The binder covers a patch of strands and loops on an F5/8 type C domain-containing protein from Pedobacter, a surface that mixes nonpolar side chains, charged groups and exposed backbone. The binder itself is a 64-residue minibinder with two helices.

Target sequence: MKLKNINKVKHVAGLFVLLTSLIACSKMDATYVDFIKKGSITYVGTPDSLKVYPGKNRLKLEWLISDPTATRAQIYWNNKSDSLNIPVVVDPVTKKMTVWLNNLREGSYSFQITFYDKDNNRSVVSNTIGRVYGDNYVNTLLTRPVKSAIFRNDSLVVTWGAADLTVVATELNYNDKNGQLHTAITPPSEIVTKFPNYSMAAYGTFQYRSLYVPDSLAIDTFYTPYQTVKVTGPPIDYVRTAWTASETDYDLTNPRMPKNVLDGVQGTIWHMDKVKGYPQQMTVDMKTENLVNGFFYNQRTALDGPVKLVELLSSNDGVTWKSLGAYTFENIGTKQYLELLEPSTFRYFRLIVRSDYKNGTATALAELGTYRR

Starting binder: MDEELEHRIELIARALERLEEQMERTDDPEERKQTKRLRKILERALERMLRQMEREERRRRRRR

The predicted pose of the binder on its target:
Amino acid sequence: MKLKNINKVKHVAGLFVLLTSLIACSKMDATYVDFIKKGSITYVGTPDSLKVYPGKNRLKLEWLISDPTATRAQIYWNNKSDSLNIPVVVDPVTKKMTVWLNNLREGSYSFQITFYDKDNNRSVVSNTIGRVYGDNYVNTLLTRPVKSAIFRNDSLVVTWGAADLTVVATELNYNDKNGQLHTAITPPSEIVTKFPNYSMAAYGTFQYRSLYVPDSLAIDTFYTPYQTVKVTGPPIDYVRTAWTASETDYDLTNPRMPKNVLDGVQGTIWHMDKVKGYPQQMTVDMKTENLVNGFFYNQRTALDGPVKLVELLSSNDGVTWKSLGAYTFENIGTKQYLELLEPSTFRYFRLIVRSDYKNGTATALAELGTYRR
Amino acid sequence: MDEELEHRIELIARALERLEEQMERTDDPEERKQTKRLRKILERALERMLRQMEREERRRRRRR
């Protein structure tokens, strides 16, 4: 039990310090001492630890009541146009008096509070300020941004943007492959979240919202409206059976042509021209304009110094070419996916090989294709 | 980073205190159901943030 007596001791000590300071600094008149005594004859003790707890269209006032003679409270707000006169009812365990003010418009409020005893003696007027939240506040709230949401290995993988400092959770609703609804919670400190058993075929989207706590005294919490996010599926490889490839830049002594990268067989390779040196290139006609999210490739299984630095180009007419950028192929024999910075629509593409992993003049590639998401 | 995490932990802790007071105050079954749901959400978020704070403290001690 925090005692109001500690504050009364401080007030009395402060009054004594004031009186002794006046005596020390200048000759104190007896009239000054008498004024202080007369003004303090009968006062109801002012409660301490007044707290204002803001809520949605409401607030709570709370005091510790240490003066047992206080019997009622008068509360004014809106420049005394609104008021409440109530008995002092103190929780016998906490010694707290609690007052709820409901149906308040959003905004800032000034309160004036006076306590009375049975004989109508009163306390000093206490002033305090409170805030009330409402629809204007809620309408300013932003749901935590999603940087990406990708389906991978039976999971939804979400990469989050930064959360507002008063976001305490982000709630996501999704159904799993068994049709069971899950409510998942992501704390604002978590940057990447995985949600297992996500049903991509049934649920190409998910809904989410963020939960706000506006300050440490708030009695209400606030959700943003739900937002819907489209989930990016796994790569879908384009069928290559109709595609054609250029017939240059291959080893003339043991011809293994560029078209071998289109056949779906890692054992068949394009072997570049051993005499030419880098750069060496091949061009593919996909026969139609396709939306491409990226390229897939396989190095030759042997990994005998395979393709390292490349450039990729696109075209819609086979004559005018646009760079898709420069990339490093991995020195790994398994199928690899290379995501473009931005999706692009084209019919033709060109691979320009600029180096290999053995610093040679030519190397090989087993598979090359494009995909969408 | 540490200050943002500590601030959010304080917000959640205070919100949980208010939800317990609301549980003691209300007998309405629907309000109690909603309050329990929100409590569970905040408890899960708090637990994950506390675990993150522990991991960061261990990383800091290893760097010393």
């Amino acid at each position: 039990m925090k005692l109001k007596n500690i504050n009364k001791v401080k007030h009395v000590a402060g009054l004594f310090v004031l009186l002794t300071s006046l005596i020390a600094c200048s000759k104190m008149d007896a009239t000054y001492v008498d004024f202080i005594k007369k003004g303090s004859i009968t006062y109801v003790g002012t409660p301490d630890s007044l707290k204002v707890y803001p809520g949605k269209n409401r607030l709570k006032l709370e005091w510790l009541i240490s003066d047992p003679t206080a019997t009622r409270a008068q509360i004014y707000w809106n420049n005394k146009s609104d008021s409440l006169n109530i008995p002092v009812v103190v929780d016998p365990v906490t010694k707290k008096m609690t007052v709820w003010l409901n149906n308040l418009r959003e905004g800032s409020y000034s309160f004036q509070i006076t306590f009375y005893d049975k004989d109508n003696n009163r306390s000093v007027v206490s002033n305090t300020i409170g805030r009330v939240y409402g629809d204007n506040y809620v309408n300013t709230l932003l749901t935590r941004p999603v940087k990406s949401a990708i389906f991978r290995n039976d999971s939804l993988v979400v990469t989050w943007g930064a959360a507002d400092l008063t976001v305490v959770a982000t709630e996501l609703n999704y159904n799993d492959k068994n049709g069971q609804l899950h409510t998942a919670i992501t704390p604002p400190s978590e940057i990447v979240t995985k949600f297992p058993n996500y049903s991509m075929a049934a649920y190409g989207t998910f809904q989410y919202r963020s939960l706000y706590v506006p300050d440490s005294l708030a009695i209400d919490t606030f959700y943003t409206p739900y937002q819907t996010v489209k989930v990016t599926g796994p790569p879908i490889d384009y069928v290559r059976t109709a595609w054609t490839a250029s017939e240059t830049d291959y080893d003339l002594t043991n011809p293994r042509m560029p078209k071998n990268v289109l056949d779906g067989v890692q054992g068949t390779i394009w072997h570049m021209d051993k005499v030419k040196g880098y750069p060496q290139q091949m061009t593919v006609d996909m026969k139609t304009e396709n939306l491409v999210n990226g390229f897939f490739y396989n190095q030759r299984t042997a990994l005998d110094g395979p393709v390292k630095l490349v450039e990729l180009l696109s075209s819609n007419d086979g004559v005018t070419w646009k760079s898709l950028g420069a990339y490093t192929f991995e020195n790994i024999g398994t199928k690899q996916y290379l995501e473009l910075l931005e999706p692009s629509t084209f019919r033709y593409f060109r691979l320009i090989v600029r180096s290999d992993y053995k610093n040679g003049t030519a190397t090989a590639l087993a598979e090359l294709g494009t995909y969408r998401r | 980073m540490d200050e943002e995490l500590e601030h959010r932990i304080e917000l959640i802790a205070r919100a949980l205190e208010r939800l317990e007071e609301q549980m003691e105050r209300t007998d309405d079954p629907e309000e109690r159901k909603q309050t329990k749901r929100l409590r569970k959400i905040l408890e899960r978020a708090l637990e994950r943030m506390l675990r993150q704070m522990e991991r960061e403290e261990r990383r800091r001690r290893r760097r010393r």

All structures and changes in binding here are computed, not measured. Each step makes substitutions in the current lead, the best binder so far.

## Step 1

Hypothetically, would methionine 1 to glycine, alanine 15 to methionine and arginine 48 to leucine make binding worse or better?

Result: Better, by prediction, and all three carry forward. Ala15 touched the target's Val213, whereas the longer Met15 lies along its loop from Ala218 to Thr221. Leu48 keeps contact with target Pro187 but gives up a hydrogen bond to the Ile185 backbone and a salt bridge to Glu190. Position 1 has no lasting contact, so methionine's packing is the likeliest source of the gain, though it is not isolated.

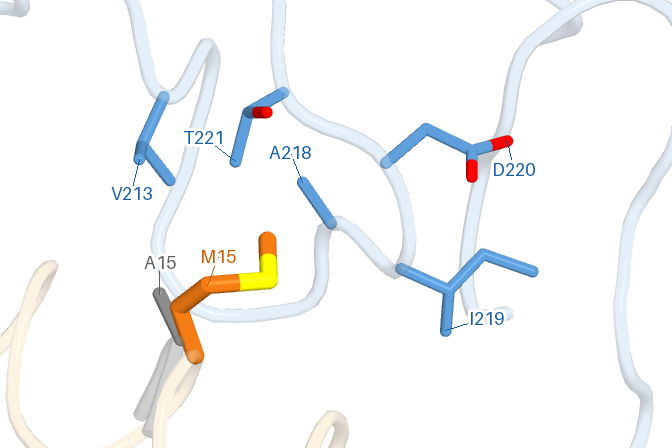
Alanine 15 to methionine, with the old side chain gray, the new one orange, and target Val213 and Ala218 through Thr221 blue. In every panel, a dashed line is a polar contact in that particular model; the description keeps to bonds found in a majority of the models.

## Step 2

How does a variant with arginine 8 to glutamate, glutamate 10 to methionine and methionine 15 to asparagine stack up against the current lead?

Result: Far behind it in predicted binding, with no reliable placement on the target. Arg8 donated hydrogen bonds to the target backbone at Ala163, Asp164, Leu165 and Val167, which glutamate cannot do. The short, polar Asn15 probably also forfeits methionine's packing.

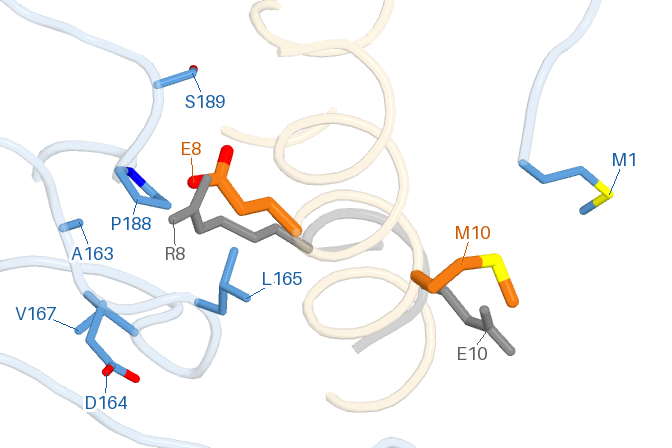
Arginine 8 to glutamate and glutamate 10 to methionine, with target Ala163, Asp164, Leu165 and Val167.

## Step 3

Would you expect arginine 8 to glutamate, glutamate 21 to lysine and methionine 49 to phenylalanine to make the lead bind less or more avidly?

Result: Much less avidly, as modelled, and its position becomes uncertain. Beyond removing Arg8, the variant puts a positive charge where Glu21 paired with target Lys60. Phenylalanine might also fit target Pro187 and Pro188 less readily than flexible methionine.

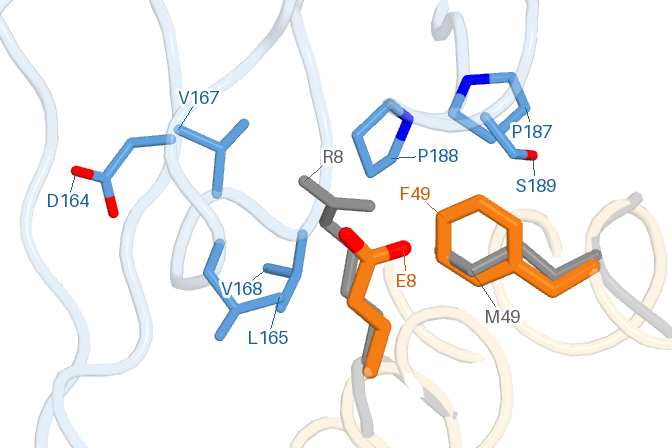
Arginine 8 to glutamate and methionine 49 to phenylalanine, overlaid on the lead's pose, with target Asp164, Pro187 and Pro188.

## Step 4

Would the binder bind better or worse after arginine 8 to glutamine and leucine 11 to alanine?

Result: Far worse, the prediction says, and no dependable complex emerges. Glutamine can donate hydrogen bonds but lacks arginine's reach and charge. Alanine is probably too small to fill Leu11's place among target Thr166, Val168, Val213, Asp215 and Ser216. Either loss could be responsible.

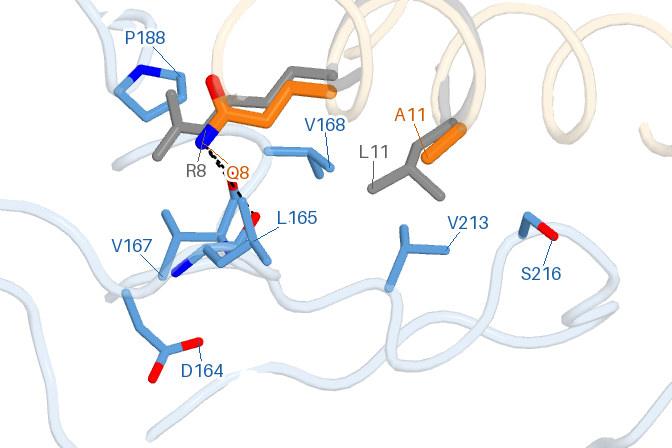
Arginine 8 to glutamine and leucine 11 to alanine, with target Asp164, Val168 and Val213.

## Step 5

Is a variant with methionine 15 to tryptophan, isoleucine 41 to tyrosine and leucine 48 to methionine predicted to bind more strongly?

Result: No, it appears to bind far more weakly, without a well-defined pose. Met15 lay against the target loop around Ile219, and Ile41 against target Ile185. Bulky rings at these sites may keep the helices from seating.

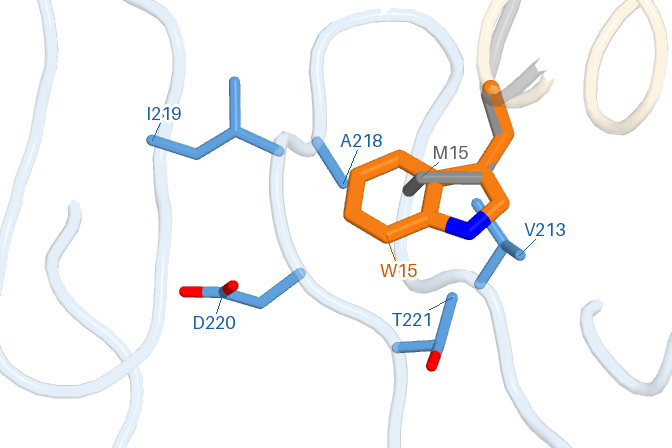
Methionine 15 to tryptophan, overlaid on the lead's pose, with target Val213 and Ala218 through Thr221.

## Step 6

What is the verdict on leucine 5 to valine, arginine 14 to valine and leucine 48 to isoleucine?

Result: Predicted to be neutral, so the lead stays. Val5 still grazes target Ser189, Val14 meets target Ser216, and Ile48 meets target Pro187. The binder shifts, gaining packing on target Ala218 and losing some on Pro188, changes that may cancel.

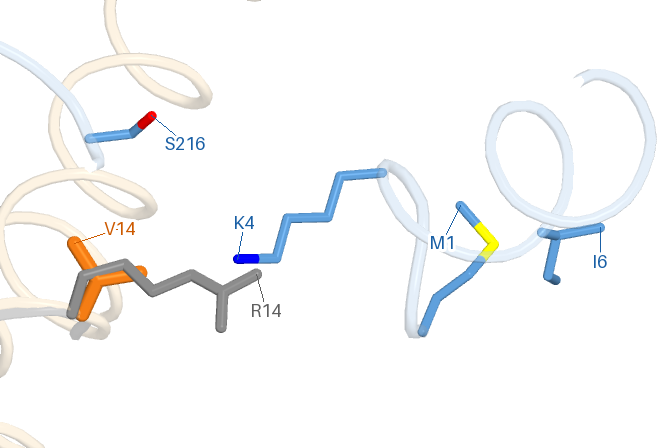
Arginine 14 to valine, with target Lys4, Ile6 and Ser216.

## Step 7

Would isoleucine 12 to alanine, arginine 14 to glycine and methionine 15 to leucine make this a worse binder or a better one?

Result: Neither, as computed, and the lead is unchanged. In a shifted pose, Ala12 still reaches target Val168, while Gly14 loses target Ser216. Leu15 rests on target Val213, Ile219 and Thr221, suggesting that another medium-sized nonpolar residue can serve here. A new hydrogen bond from binder Gln22 to the target's Ile219 backbone may offset the losses.

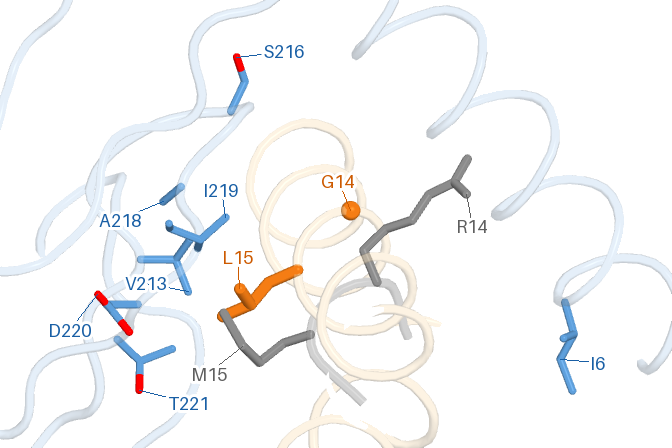
Methionine 15 to leucine and arginine 14 to glycine, with target Val213, Ser216, Ile219 and Thr221.

## Step 8

How does a variant with histidine 7 to isoleucine, leucine 11 to serine and arginine 37 to asparagine compare with the current lead?

Result: Far behind it in modelled binding, with no trustworthy pose. Small, polar serine seems ill suited to target Val168 and Val213, which Leu11 covered. Asparagine also cannot reproduce Arg37's salt bridge to target Glu171.

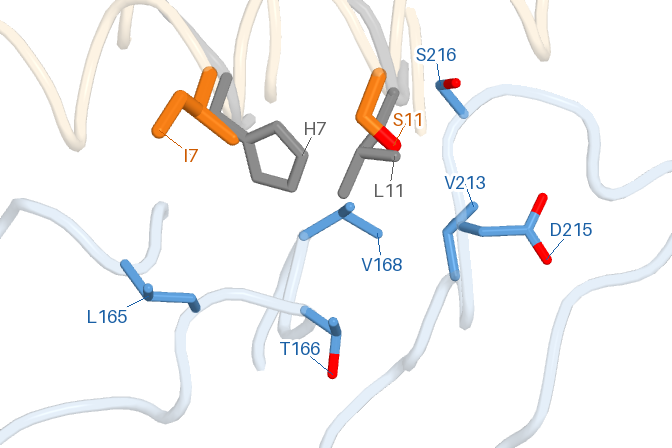
Leucine 11 to serine and histidine 7 to isoleucine, with target Leu165, Val168 and Val213.

## Step 9

Can you tell whether glutamate 3 to alanine, arginine 18 to lysine and leucine 42 to isoleucine make the lead bind less or more avidly?

Result: Much less avidly, by prediction, and the binder cannot be placed with confidence. Arg18 lay against target Tyr53, Leu217 and Ile219 while hydrogen bonding to the backbone of Ser216 and Ala218. Lysine keeps the charge but lacks the flat, forked group that probably enables this. Branching closer to the backbone at position 42 could also disturb its contact with target Val168.

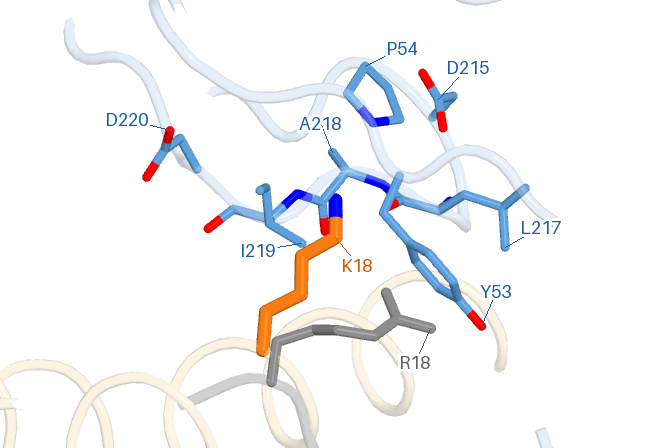
Arginine 18 to lysine, overlaid on the lead's pose, with target Tyr53, Leu217, Ala218 and Ile219.

## Step 10

Would binding be better or worse after glutamate 21 to asparagine and methionine 53 to tyrosine?

Result: Worse, as modelled. Asn21 loses the salt bridge to target Lys60. The binder moves, Tyr53 finds target Val12, and binder Arg25 pairs with target Asp91, but these additions apparently do not compensate.

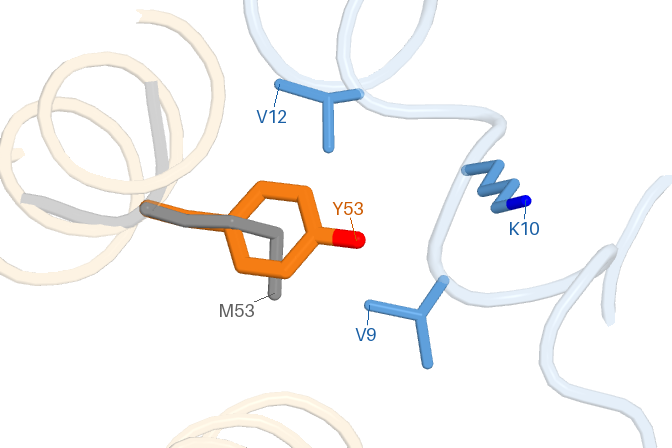
Methionine 53 to tyrosine, with the earlier binder overlaid on the new pose, beside target Val9, Lys10 and Val12.

## Step 11

Is a variant with glutamate 6 to lysine, arginine 37 to leucine and leucine 38 to tyrosine predicted to bind more strongly?

Result: No, it appears to bind more weakly. Leu37 loses the salt bridge to target Glu171, and Tyr38 trades contacts with target Leu211 and Thr221 for Tyr223. Binder Arg8 also loses its hydrogen bond to target Leu165. Any of these may contribute, while Lys6 stays off the interface.

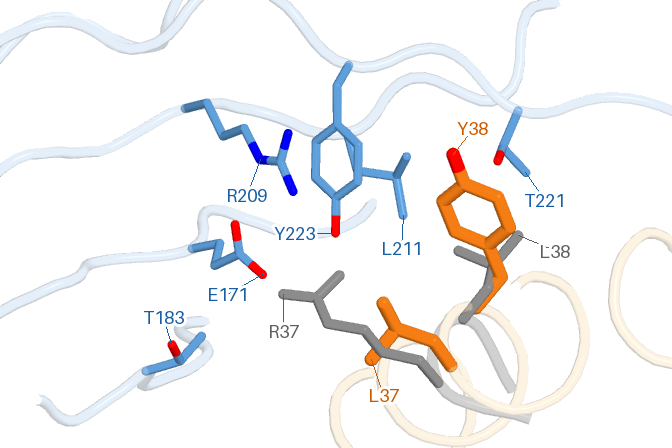
Leucine 38 to tyrosine and arginine 37 to leucine, with target Glu171, Leu211, Thr221 and Tyr223.

## Step 12

What is the verdict on histidine 7 to tyrosine and leucine 38 to aspartate?

Result: Predicted to be beneficial, and both join the lead. Where Leu38 touched target Leu211 and Thr221, Asp38 hydrogen bonds to target Thr221 and Tyr223, whose hydroxyls suit a carboxylate. Binder Leu42 now covers target Leu211, and Tyr7, like histidine before it, sits on target Leu165. The new hydrogen bonds plausibly help, though Tyr7 may share the credit.

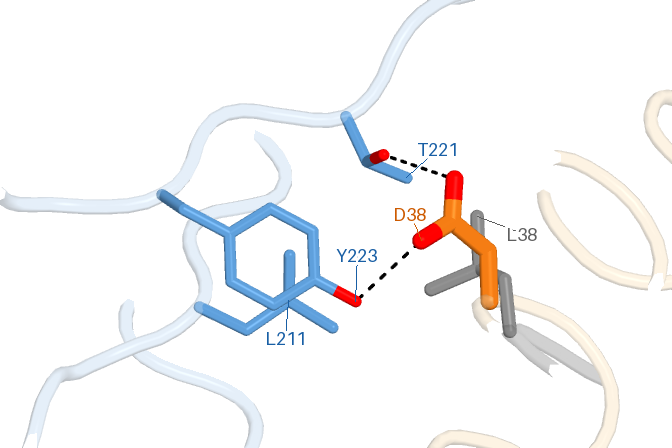
Leucine 38 to aspartate, with target Leu211, Thr221 and Tyr223.

## Step 13

Hypothetically, would lysine 40 to histidine, leucine 48 to arginine and arginine 60 to glutamate worsen binding or improve it?

Result: Neither, by prediction, so the lead stands. Arg48 regains its hydrogen bond to the target's Ile185 backbone and its salt bridge to Glu190, while positions 40 and 60 make no persistent contact. The contacts do not explain why no gain follows.

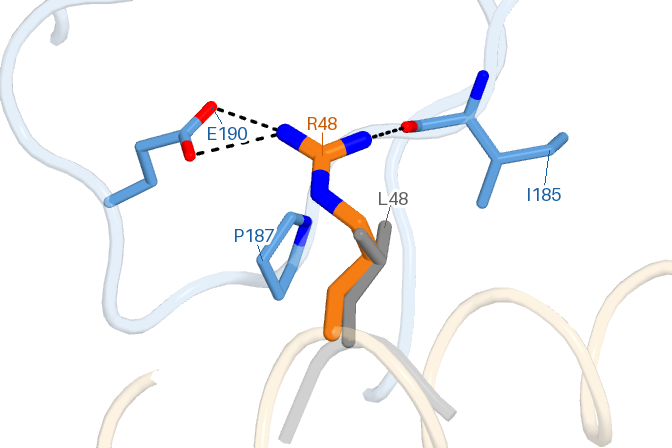
Leucine 48 to arginine, with target Ile185, Pro187 and Glu190.

## Step 14

How does a variant with arginine 37 to histidine, leucine 48 to arginine and glutamine 52 to threonine stack up against the current lead?

Result: Ahead of it in predicted binding, and all three are kept. His37 hydrogen bonds to target Glu171 without holding a full positive charge near target Arg209. Arg48 again engages target Ile185 and Glu190, while Thr52 loses a hydrogen bond to target Ser189. Since the previous Arg48 variant was level, reduced repulsion at position 37 is a reasonable but unproven explanation.

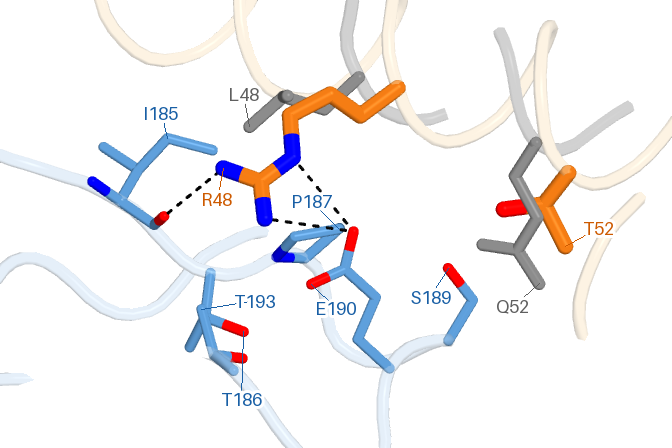
Leucine 48 to arginine and glutamine 52 to threonine, with target Ile185, Pro187, Ser189 and Glu190.

## Step 15

Would you expect leucine 11 to valine and arginine 48 to tryptophan to make the lead bind less or more avidly?

Result: Much less avidly, as computed. The shorter Val11 keeps target Val213 and Ser216 but loses Val168 and Asp215. Trp48 lies against target Thr186, Pro187 and Glu190 without arginine's hydrogen bond or salt bridge. Earlier leads managed without those bonds, which points toward position 11, although tryptophan's bulk may also hurt.

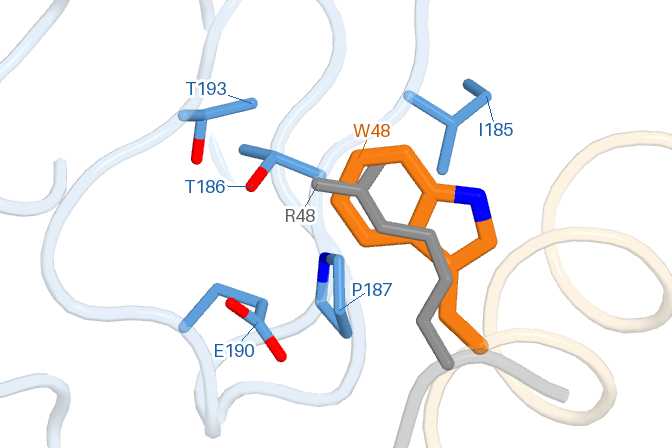
Arginine 48 to tryptophan, with target Ile185, Thr186, Pro187 and Glu190.

## What this target wants

The best design comes from step 14 and is predicted to bind far better than the start. It carries Gly1, Tyr7, Met15, His37, Asp38 and Thr52, with the original Arg48 restored.

Final binder: GDEELEYRIELIARMLERLEEQMERTDDPEERKQTKHDRKILERALERMLRTMEREERRRRRRR

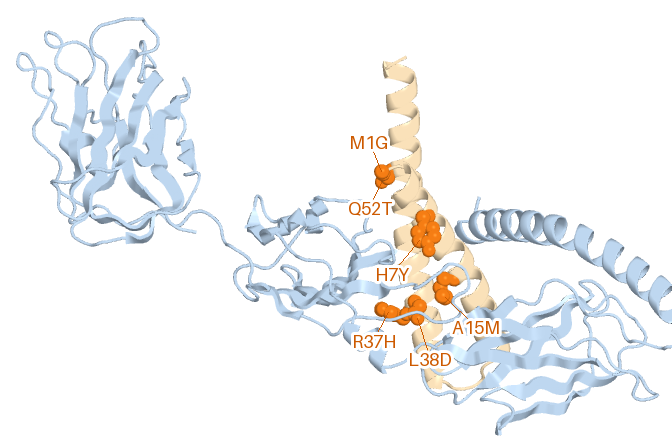
The final complex, with the target pale blue, the binder pale orange and side chains that differ from the start as orange spheres.

Every substitution was made alongside others, so individual preferences are inferences. On the binder's first helix, the predictions favor arginines at 8 and 18 to hydrogen bond with the target's loop backbone. Between them, they favor leucine at 11 and a medium-sized nonpolar residue such as methionine or leucine at 15. Glutamate at 21 complements target Lys60.

On the second helix, they favor histidine at 37 facing target Glu171, aspartate at 38 facing target Thr221 and Tyr223, and nonpolar packing from Ile41, Leu42 and Met49. Position 48 accepts arginine, leucine or isoleucine.

The predictions argue against replacing Arg8 or Arg18, shrinking Leu11, or leaving target Lys60 and Glu171 without partners. They also suggest caution with asparagine at 15 and with large aromatic rings at 15, 38, 41, 48 and 49.